# Substitutions in a minibinder against a Cytobacillus BC1872 family protein

The target is a BC1872 family protein from Cytobacillus.

Target sequence: MEVYEINRLVGEKVLQWEWRESLDSWVSKIGEGHVYVVADHTFSPATKVQDAWVVVNKLNEMGFRTLIKTCGKHTKGVIEGTAQEGDWLVNTMNENLDFKVTYPVYAKSAPLAICLSALKAVGCELSA

Starting binder: MDLEDKAIKVIFVLLKRKGKPGSFYAEIKKTEDGNVIVRAEDGSIDIIMPEEEFEKFAEEVLSQ

Structure prediction before any mutation:
């Protein structure tokens, strides 16, 4: 999955923004006649930490909790060979239920791990 | 192109002329008496005019 595809899905599925092809922009309707507009080239949550933090804040507003850490030699994913020391683990946790549901992701960068964990948490299927 | 998309493009052009970044909050609506309202953020863009005049204005702005 390409970076631009992840960014597009995050905007649509996590942030609930509408992609408008004619504008190369996301549009969010925030009231009667009121909009928030974000140009495509100014928002890249999969590569920019500041933009990824918009995703973390949205998850918090939705009632999710987010754990972000670096992986060490004793981290489960490193022991099991699914991640490497120095990778990022992001775990988005849904505590709105009778029991906690978690969506852990290992990735090479924090922005990427944040986006992928968030997408899993909102039920977006990540193929390939 | 519908009114909202046209107004958004106009806002992008006008904000670019003022050196503003590429994201914004806006109010865009059509009144019952046929006026178009296009307002951005803190009032730095504040357009109120009949819809026919807005279409001519937008065409001129976007052709530059």
């Amino acid at each position: 999955m390409e970076v631009y595809e992840i960014n597009r899905l995050v905007g649509e599925k996590v942030l609930q923004w509408e992609w408008r092809e004619s504008l190369d922009s996301w549009v969010s309707k925030i009231g009667e006649g009121h909009v928030y507009v974000v140009a495509d080239h100014t928002f890249s949550p999969a590569t920019k930490v500041q933009d990824a933090w918009v995703v973390v804040n949205k998850l918090n507003e939705m009632g999710f909790r987010t754990l972000i850490k670096t992986c060490g030699k004793h981290t489960k994913g490193v022991i099991e060979g699914t991640a490497q020391e120095g990778d990022w683990l992001v775990n988005t946790m849904n505590e709105n239920l009778d029991f906690k549901v978690t969506y852990p992701v290992y990735a090479k960068s924090a922005p990427l791990a944040i986006c992928l964990s968030a997408l899993k948490a909102v039920g977006c299927e990540l193929s390939a | 192109m519908d009114l909202e998309d046209k107004a958004i493009k106009v806002i992008f052009v006008l904000l670019k002329r003022k050196g503003k970044p590429g994201s914004f909050y806006a109010e865009i609506k059509k009144t019952e008496d046929g006026n178009v309202i296009v307002r951005a953020e803190d009032g730095s863009i504040d357009i109120i005019m009949p819809e026919e005049e807005f279409e001519k204005f937008a065409e001129e702005v976007l052709s530059q």

Every structure and every change in binding described here comes from computation, with nothing measured.

## Lys56 to Glu

When you put glutamate in place of Lys56 in the binder, predicted affinity for the target holds about level. Neither side chain makes a steady target contact from this spot on the second helix, which probably explains why reversing the charge matters so little. The starting sequence remains the working design.

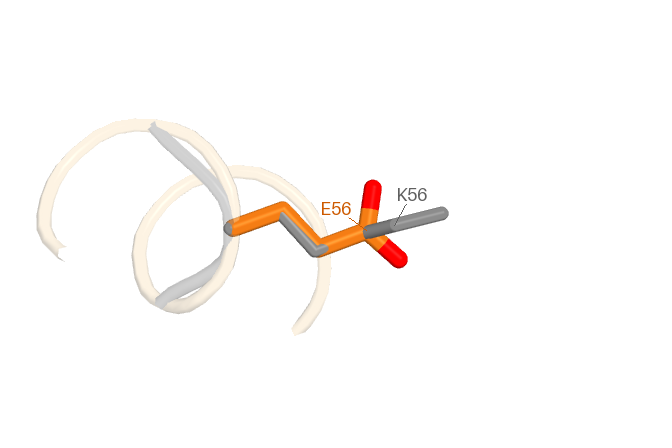
Glutamate in place of Lys56, with the old side chain gray and the new one orange; target residues, blue in these close-ups, are too distant to appear. Only one of the repeated predictions is pictured each time, with dashes for its possible hydrogen bonds; the discussion ignores those that don't recur across predictions.

## Asp5 to Ser, Phe12 to Leu, Pro21 to His, Tyr25 to Ile

The binder is altered by serine in place of Asp5, leucine in place of Phe12, histidine in place of Pro21 and isoleucine in place of Tyr25. Its predicted grip tightens, and this becomes the working design.

On the first helix, Ser5 trades a salt bridge to target Arg20 for a hydrogen bond, and Leu12 gives up the phenylalanine's packing on target Val37 and Ala39. On the first strand, Ile25 keeps target Ile30 but loses Tyr36, while His21 in the loop makes no steady contact. Binder Ile8 picks up target Val27 and Val35, so smaller side chains may let the helix settle better, though no single substitution can take the credit.

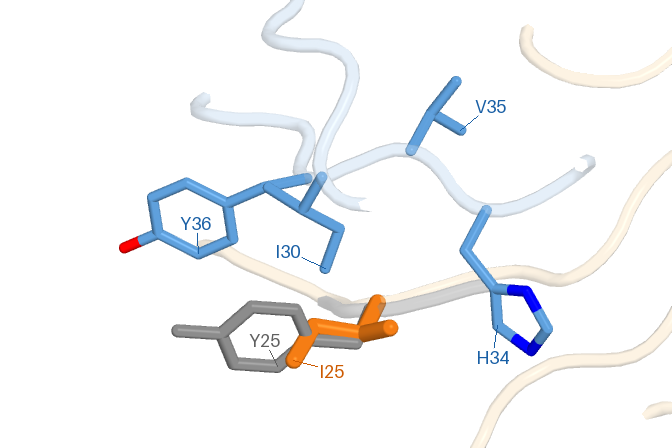
Isoleucine in place of Tyr25, with target Ile30, His34, Val35 and Tyr36.

## Glu4 to Arg, Lys9 to Leu

If the binder takes on arginine in place of Glu4 and leucine in place of Lys9, its engagement with the target is expected to be badly impaired. Glu4 forms salt bridges with target Arg20 and Lys29; arginine loses both and brings a positive charge close to Lys29. Leu9 rests on target Leu23 just as the lysine does, so the charge reversal is the likelier cause. The working design stands.

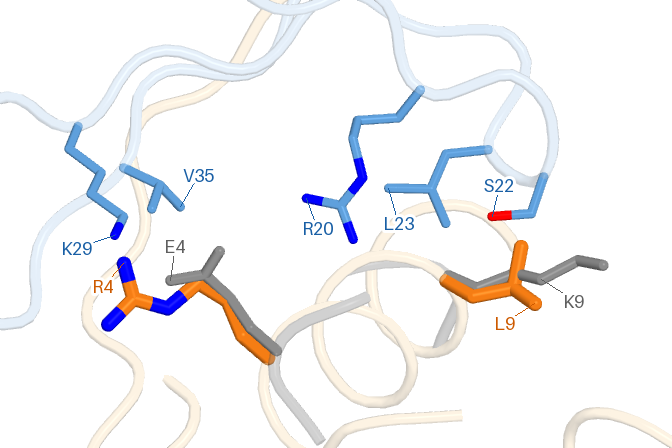
Arginine in place of Glu4 and leucine in place of Lys9, with target Arg20, Leu23 and Lys29.

## Ser23 to Ile, Asn35 to Asp

The sequence containing isoleucine in place of Ser23 and aspartate in place of Asn35 is predicted to bind more tightly, and becomes the working design. Ser23, on the first strand, hydrogen-bonds to target Tyr36; Ile23 instead lies against target Ala39 and Phe43, a nonpolar patch suited to it. Position 35 makes no steady contact either way, though its contribution is not isolated.

The pose also shifts. Compared with the start, the binder's strand pairs one residue further along the target's, so the backbones of binder Phe24, Ala26 and Ile28 meet target Val38, Tyr36 and His34. Binder Glu4 exchanges target Lys29 for a hydrogen bond to Tyr36, and Ile8 moves from target Val35 and Val37 to Val38.

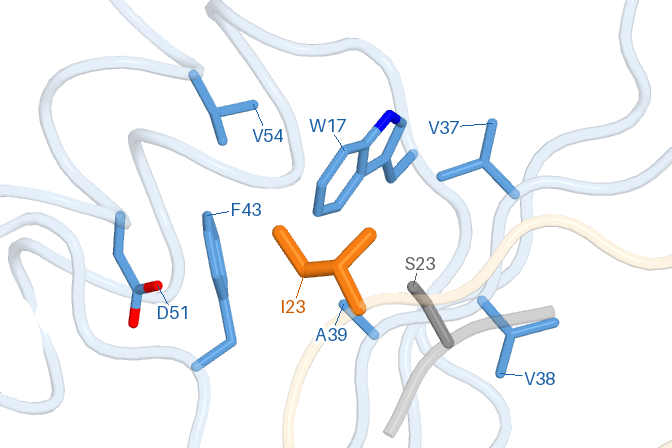
Isoleucine in place of Ser23, with target Val38, Ala39 and Phe43.

## Ile8 to Val, Ile25 to Asn

If you put valine in place of Ile8 and asparagine in place of Ile25, predicted binding goes down steeply, and neither is kept. In the working design, Ile8 sits against target Leu23, Val27 and Val38, while Ile25 only grazes the target's strand. The variant cannot be placed reliably. Shortening Ile8 may underfill a hydrophobic contact, but asparagine, a poor strand former, could also contribute.

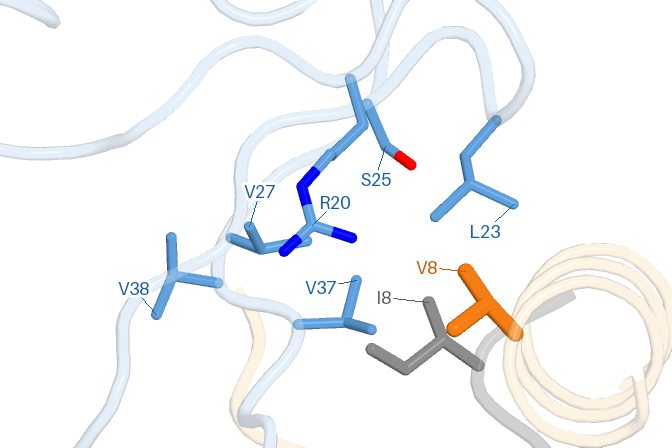
Valine in place of Ile8, with target Leu23, Val27 and Val38.

## Glu4 to Asn, Ile23 to Trp, Phe24 to Trp, Ala26 to Ile

When you put in asparagine in place of Glu4, tryptophan in place of both Ile23 and Phe24, and isoleucine in place of Ala26, predicted affinity falls sharply. No dependable pose emerges, and the variant is dropped. It removes the charge that pairs with target Arg20 and enlarges three residues on the pairing strand, so lost attraction and crowding are both plausible.

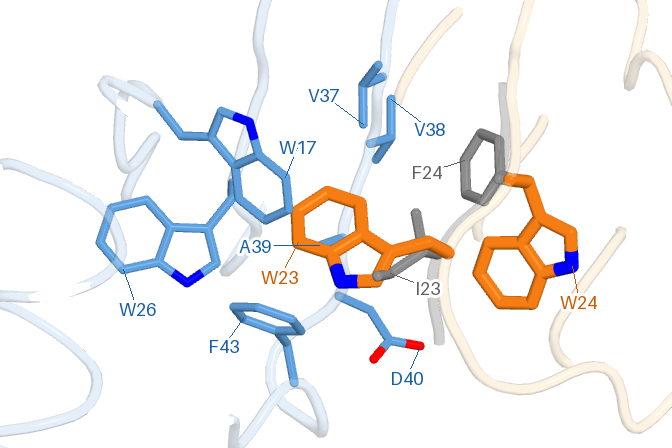
Tryptophan in place of Ile23 and Phe24, laid onto the earlier design's pose, with target Val38, Ala39 and Phe43.

## Leu12 to Glu, Ile23 to Pro

The binder is altered by glutamate in place of Leu12 and proline in place of Ile23. Its modelled grip loosens, so the working design stays. Glu12, like the leucine, only brushes the target. Pro23 contacts target Tyr36 and Val38 rather than Ala39 and Phe43, and in the shifted pose binder Glu4 loses target Tyr36. Proline fits strands poorly and may undo the arrangement seen with isoleucine.

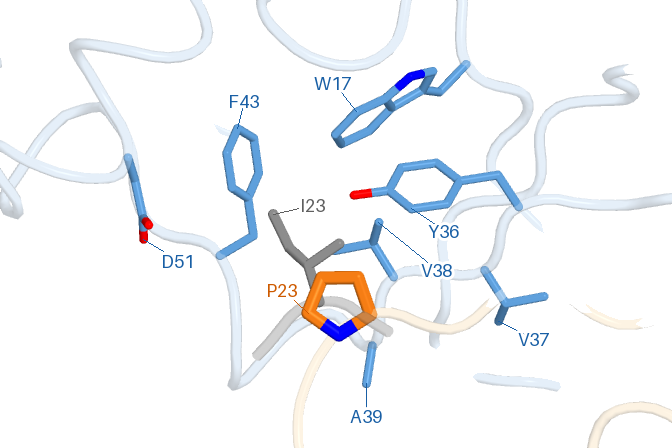
Proline in place of Ile23, with target Tyr36, Val38, Ala39 and Phe43.

## Phe24 to Tyr

If the binder takes on tyrosine in place of Phe24, its engagement is predicted to be severely impaired. The backbone hydrogen bond to target Val38 survives, but the ring no longer packs against that valine. This small change hardly explains so large a loss; perhaps the hydroxyl is poorly accommodated in nonpolar surroundings. Phenylalanine stays.

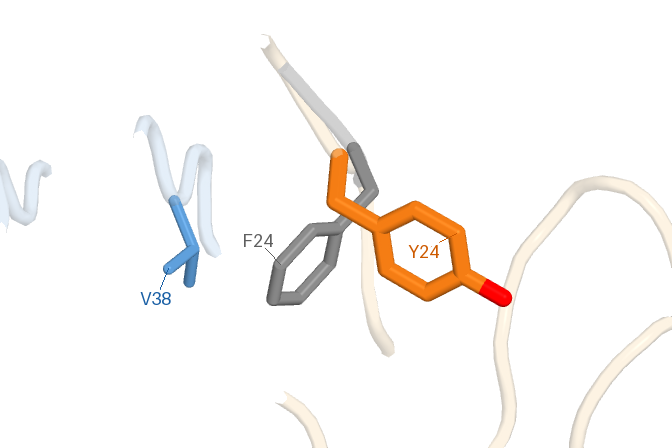
Tyrosine in place of Phe24, with target Val38.

## Leu12 to Lys, Gly22 to Tyr

The sequence containing lysine in place of Leu12 and tyrosine in place of Gly22 binds far more loosely in the prediction and is set aside. Lys12 gains hydrogen bonds to target Ser25 and the backbone of Leu23. In the loop, however, Gly22's backbone bonds to target Asp40 give way to a bond from Tyr22 to target Ala39. The close approach to Asp40 may depend on glycine's small size and flexibility.

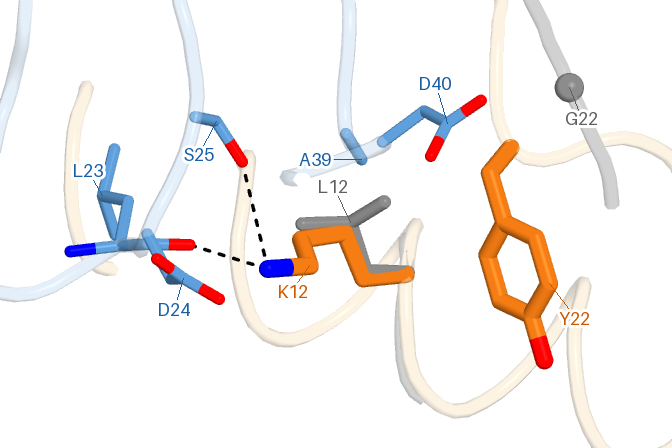
Tyrosine in place of Gly22 and lysine in place of Leu12, with the old binder laid onto the new pose, near target Leu23, Ser25, Ala39 and Asp40.

## Glu4 to Asn, Ala26 to Tyr

If you put asparagine in place of Glu4 and tyrosine in place of Ala26, computed binding goes down a long way, and both are discarded. Asn4 still hydrogen-bonds to target Tyr36 but cannot form the salt bridge with Arg20. Tyr26 keeps its backbone pairing and reaches target Val38, which binder Phe24 no longer contacts. Either the missing charge or the added bulk could be responsible.

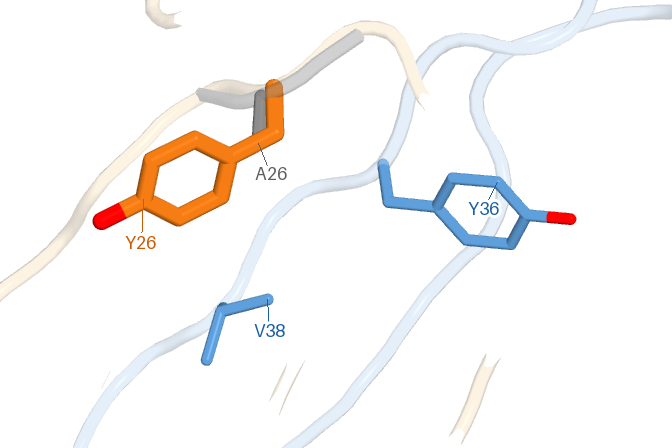
Tyrosine in place of Ala26, with target Tyr36 and Val38.

## Glu4 to Met, His21 to Tyr, Phe24 to Leu, Ala26 to Gly

When you put in methionine in place of Glu4, tyrosine in place of His21, leucine in place of Phe24 and glycine in place of Ala26, predicted affinity falls heavily. The variant has no trustworthy pose and is not kept. Methionine cannot pair with target Arg20, leucine offers less surface than the ring beside target Val38, and glycine may slacken the strand opposite target Tyr36. These effects cannot be separated.

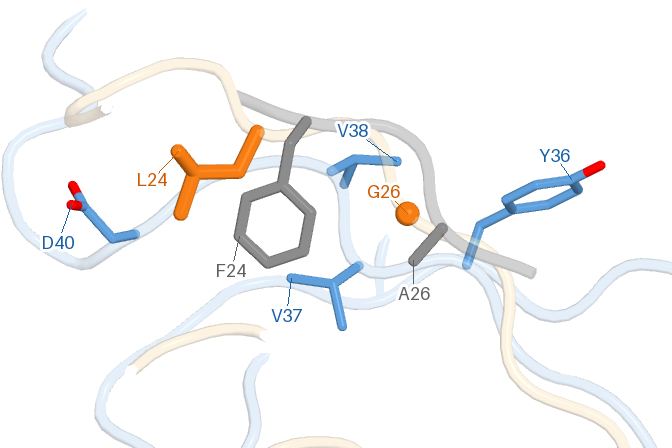
Leucine in place of Phe24 and glycine in place of Ala26, with target Tyr36 and Val38.

## Gly22 to Tyr, Ile28 to Lys

The binder is altered by tyrosine in place of Gly22 and lysine in place of Ile28. Its predicted grip loosens greatly, and the working design stands. The binder adopts a different pose, with Tyr22 against target Asn57 instead of Asp40. Lys28 makes no steady contact, whereas Ile28 pairs with target His34 and leans on Tyr36. Both ends of the pairing strand seem to have lost their anchors.

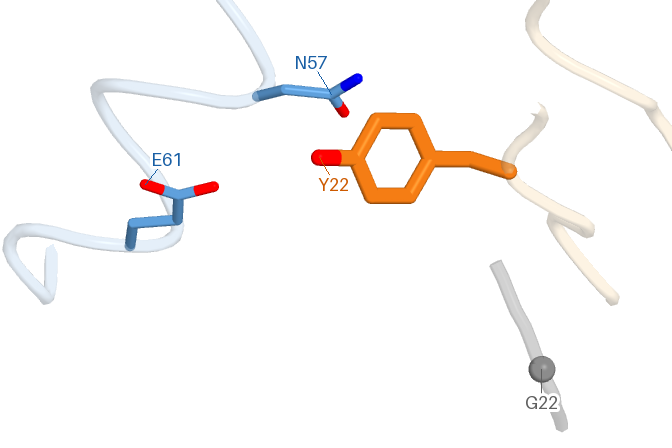
Tyrosine in place of Gly22, with the old binder laid onto the new pose, near target Asn57 and Glu61.

## Ile8 to Val, Glu27 to Leu

If the binder takes on valine in place of Ile8 and leucine in place of Glu27, its engagement is expected to suffer greatly. The pose is uncertain, and neither substitution is kept. Glu27 only skims target His34 and Val35. Valine at position 8 has now accompanied two large predicted losses, which suggests, without proving, that isoleucine's extra carbon matters.

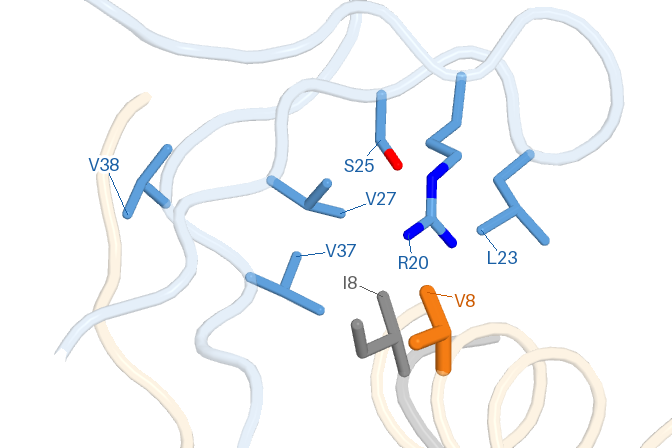
Valine in place of Ile8, with target Leu23, Val27, Val37 and Val38.

## Ser5 to Glu, Glu27 to Asp, Ile28 to Lys, Lys29 to Leu

The sequence containing glutamate in place of Ser5, aspartate in place of Glu27, lysine in place of Ile28 and leucine in place of Lys29 is predicted to bind much more loosely. It yields no convincing pose and is dropped. In the working design, Ser5 and Glu27 make only glancing contacts, while Ile28 and Lys29 rest on target Tyr36 and His34, respectively. Charging position 28 is again a suspect, though one among several.

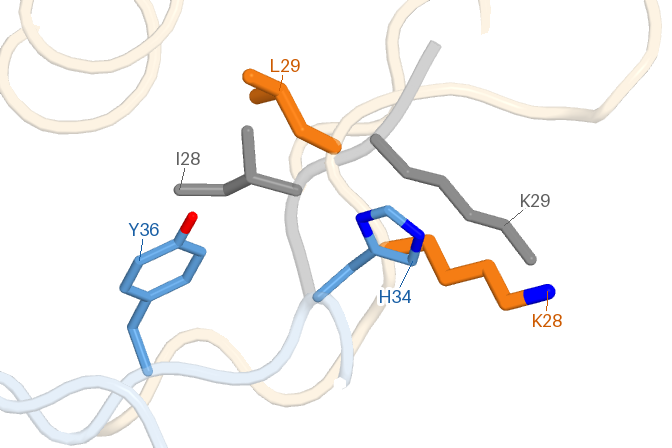
Lysine in place of Ile28 and leucine in place of Lys29, laid onto the earlier design's pose, with target His34 and Tyr36.

## Ile28 to Leu

If you put leucine in place of Ile28, predicted binding goes down. Leucine keeps both the backbone bond to target His34 and the packing on Tyr36, so its contacts do not explain the loss. Isoleucine, branched next to the backbone, may simply hold the strand better, and it stays.

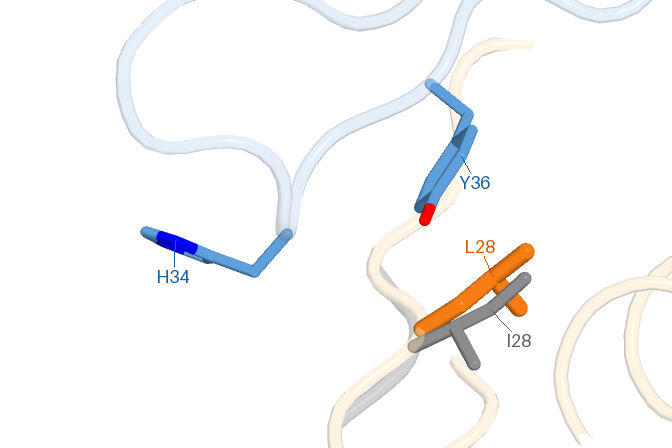
Leucine in place of Ile28, with target His34 and Tyr36.

## Ile11 to Met

When you put methionine in place of Ile11, predicted affinity rises, and the variant becomes the working design. Ile11 has no steady target contact, but the longer, flexible methionine reaches from the first helix to target Val38. Binder Leu12 joins it there as Phe24 loses that contact. The same exchange accompanies leucine at position 28, so the methionine's own packing is the likelier source of the gain.

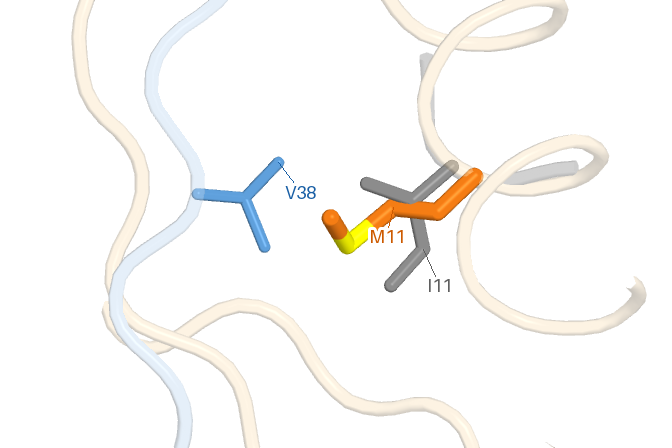
Methionine in place of Ile11, with target Val38.

## Phe24 to Asn

The binder is altered by asparagine in place of Phe24. Its computed grip loosens drastically, with no reliable pose, so phenylalanine is retained. By now Phe24's only steady target contact is its backbone bond to Val38. The ring may therefore matter mainly for supporting the binder's own fold, which would also fit the result with tyrosine.

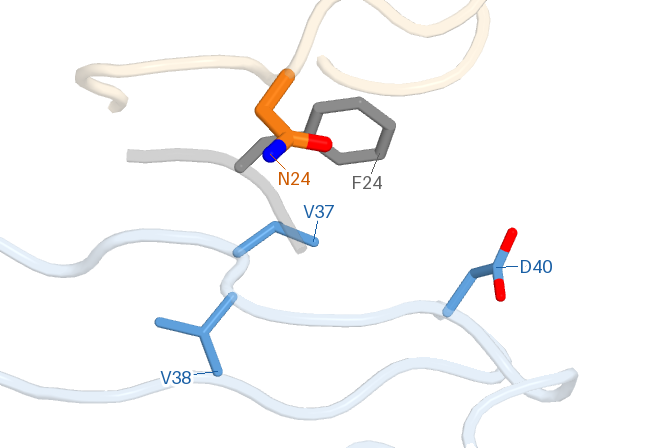
Asparagine in place of Phe24, with target Val37, Val38 and Asp40.

## His21 to Tyr

If the binder takes on tyrosine in place of His21, its predicted engagement is roughly preserved. Either ring lies against target Thr42, and this loop contact appears to accept both. The working design keeps histidine.

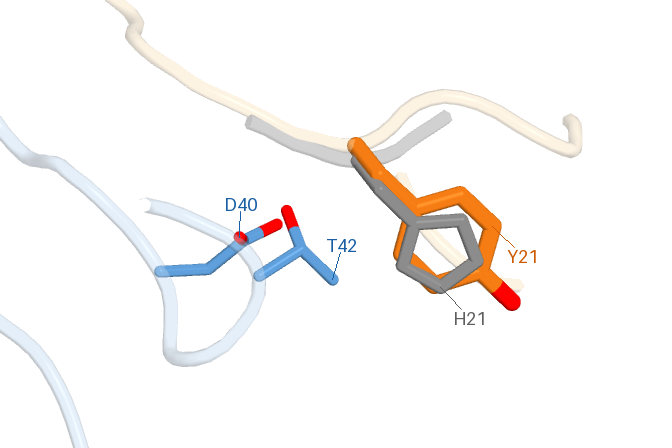
Tyrosine in place of His21, with target Asp40 and Thr42.

## What the predictions favor

The best design carries Ser5, Met11, Leu12, His21, Ile23, Ile25 and Asp35. Its interface is modelled with confidence, and it is predicted to bind far better than the start.

Final binder: MDLESKAIKVMLVLLKRKGKHGIFIAEIKKTEDGDVIVRAEDGSIDIIMPEEEFEKFAEEVLSQ

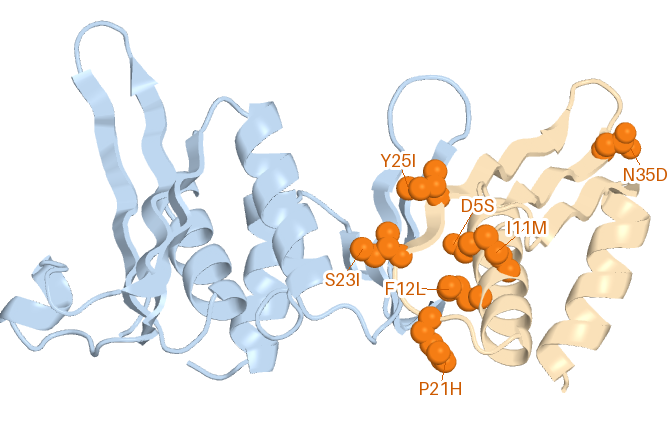
The final complex, with the target pale blue, the binder pale orange and side chains that differ from the start as orange spheres.

The predictions favor a binder that pairs a strand with the target's, joining binder Gly22, Phe24, Ala26 and Ile28 to target Asp40, Val38, Tyr36 and His34 through the backbone. They prefer phenylalanine at 24 and isoleucine at 28. Variants changed at several sites also argue for glycine at 22, alanine at 26 and a nonpolar isoleucine at 23 against target Phe43.

The first helix does best with hydrophobic side chains around target Val38: isoleucine at 8, which also meets target Leu23 and Val27, methionine at 11 and leucine at 12. Glutamate at 4 complements target Arg20, with Ser5 adding a hydrogen bond. Binder positions 21 and 56 tolerate the substitutions tried.

The clearest thing to avoid is a polar group at binder position 24, and even leucine costs predicted affinity at 28. With less certainty, since other substitutions came with them, the predictions also disfavor losing the negative charge at 4, shortening 8, adding bulk at 22 or 26, proline at 23 and lysine at 28.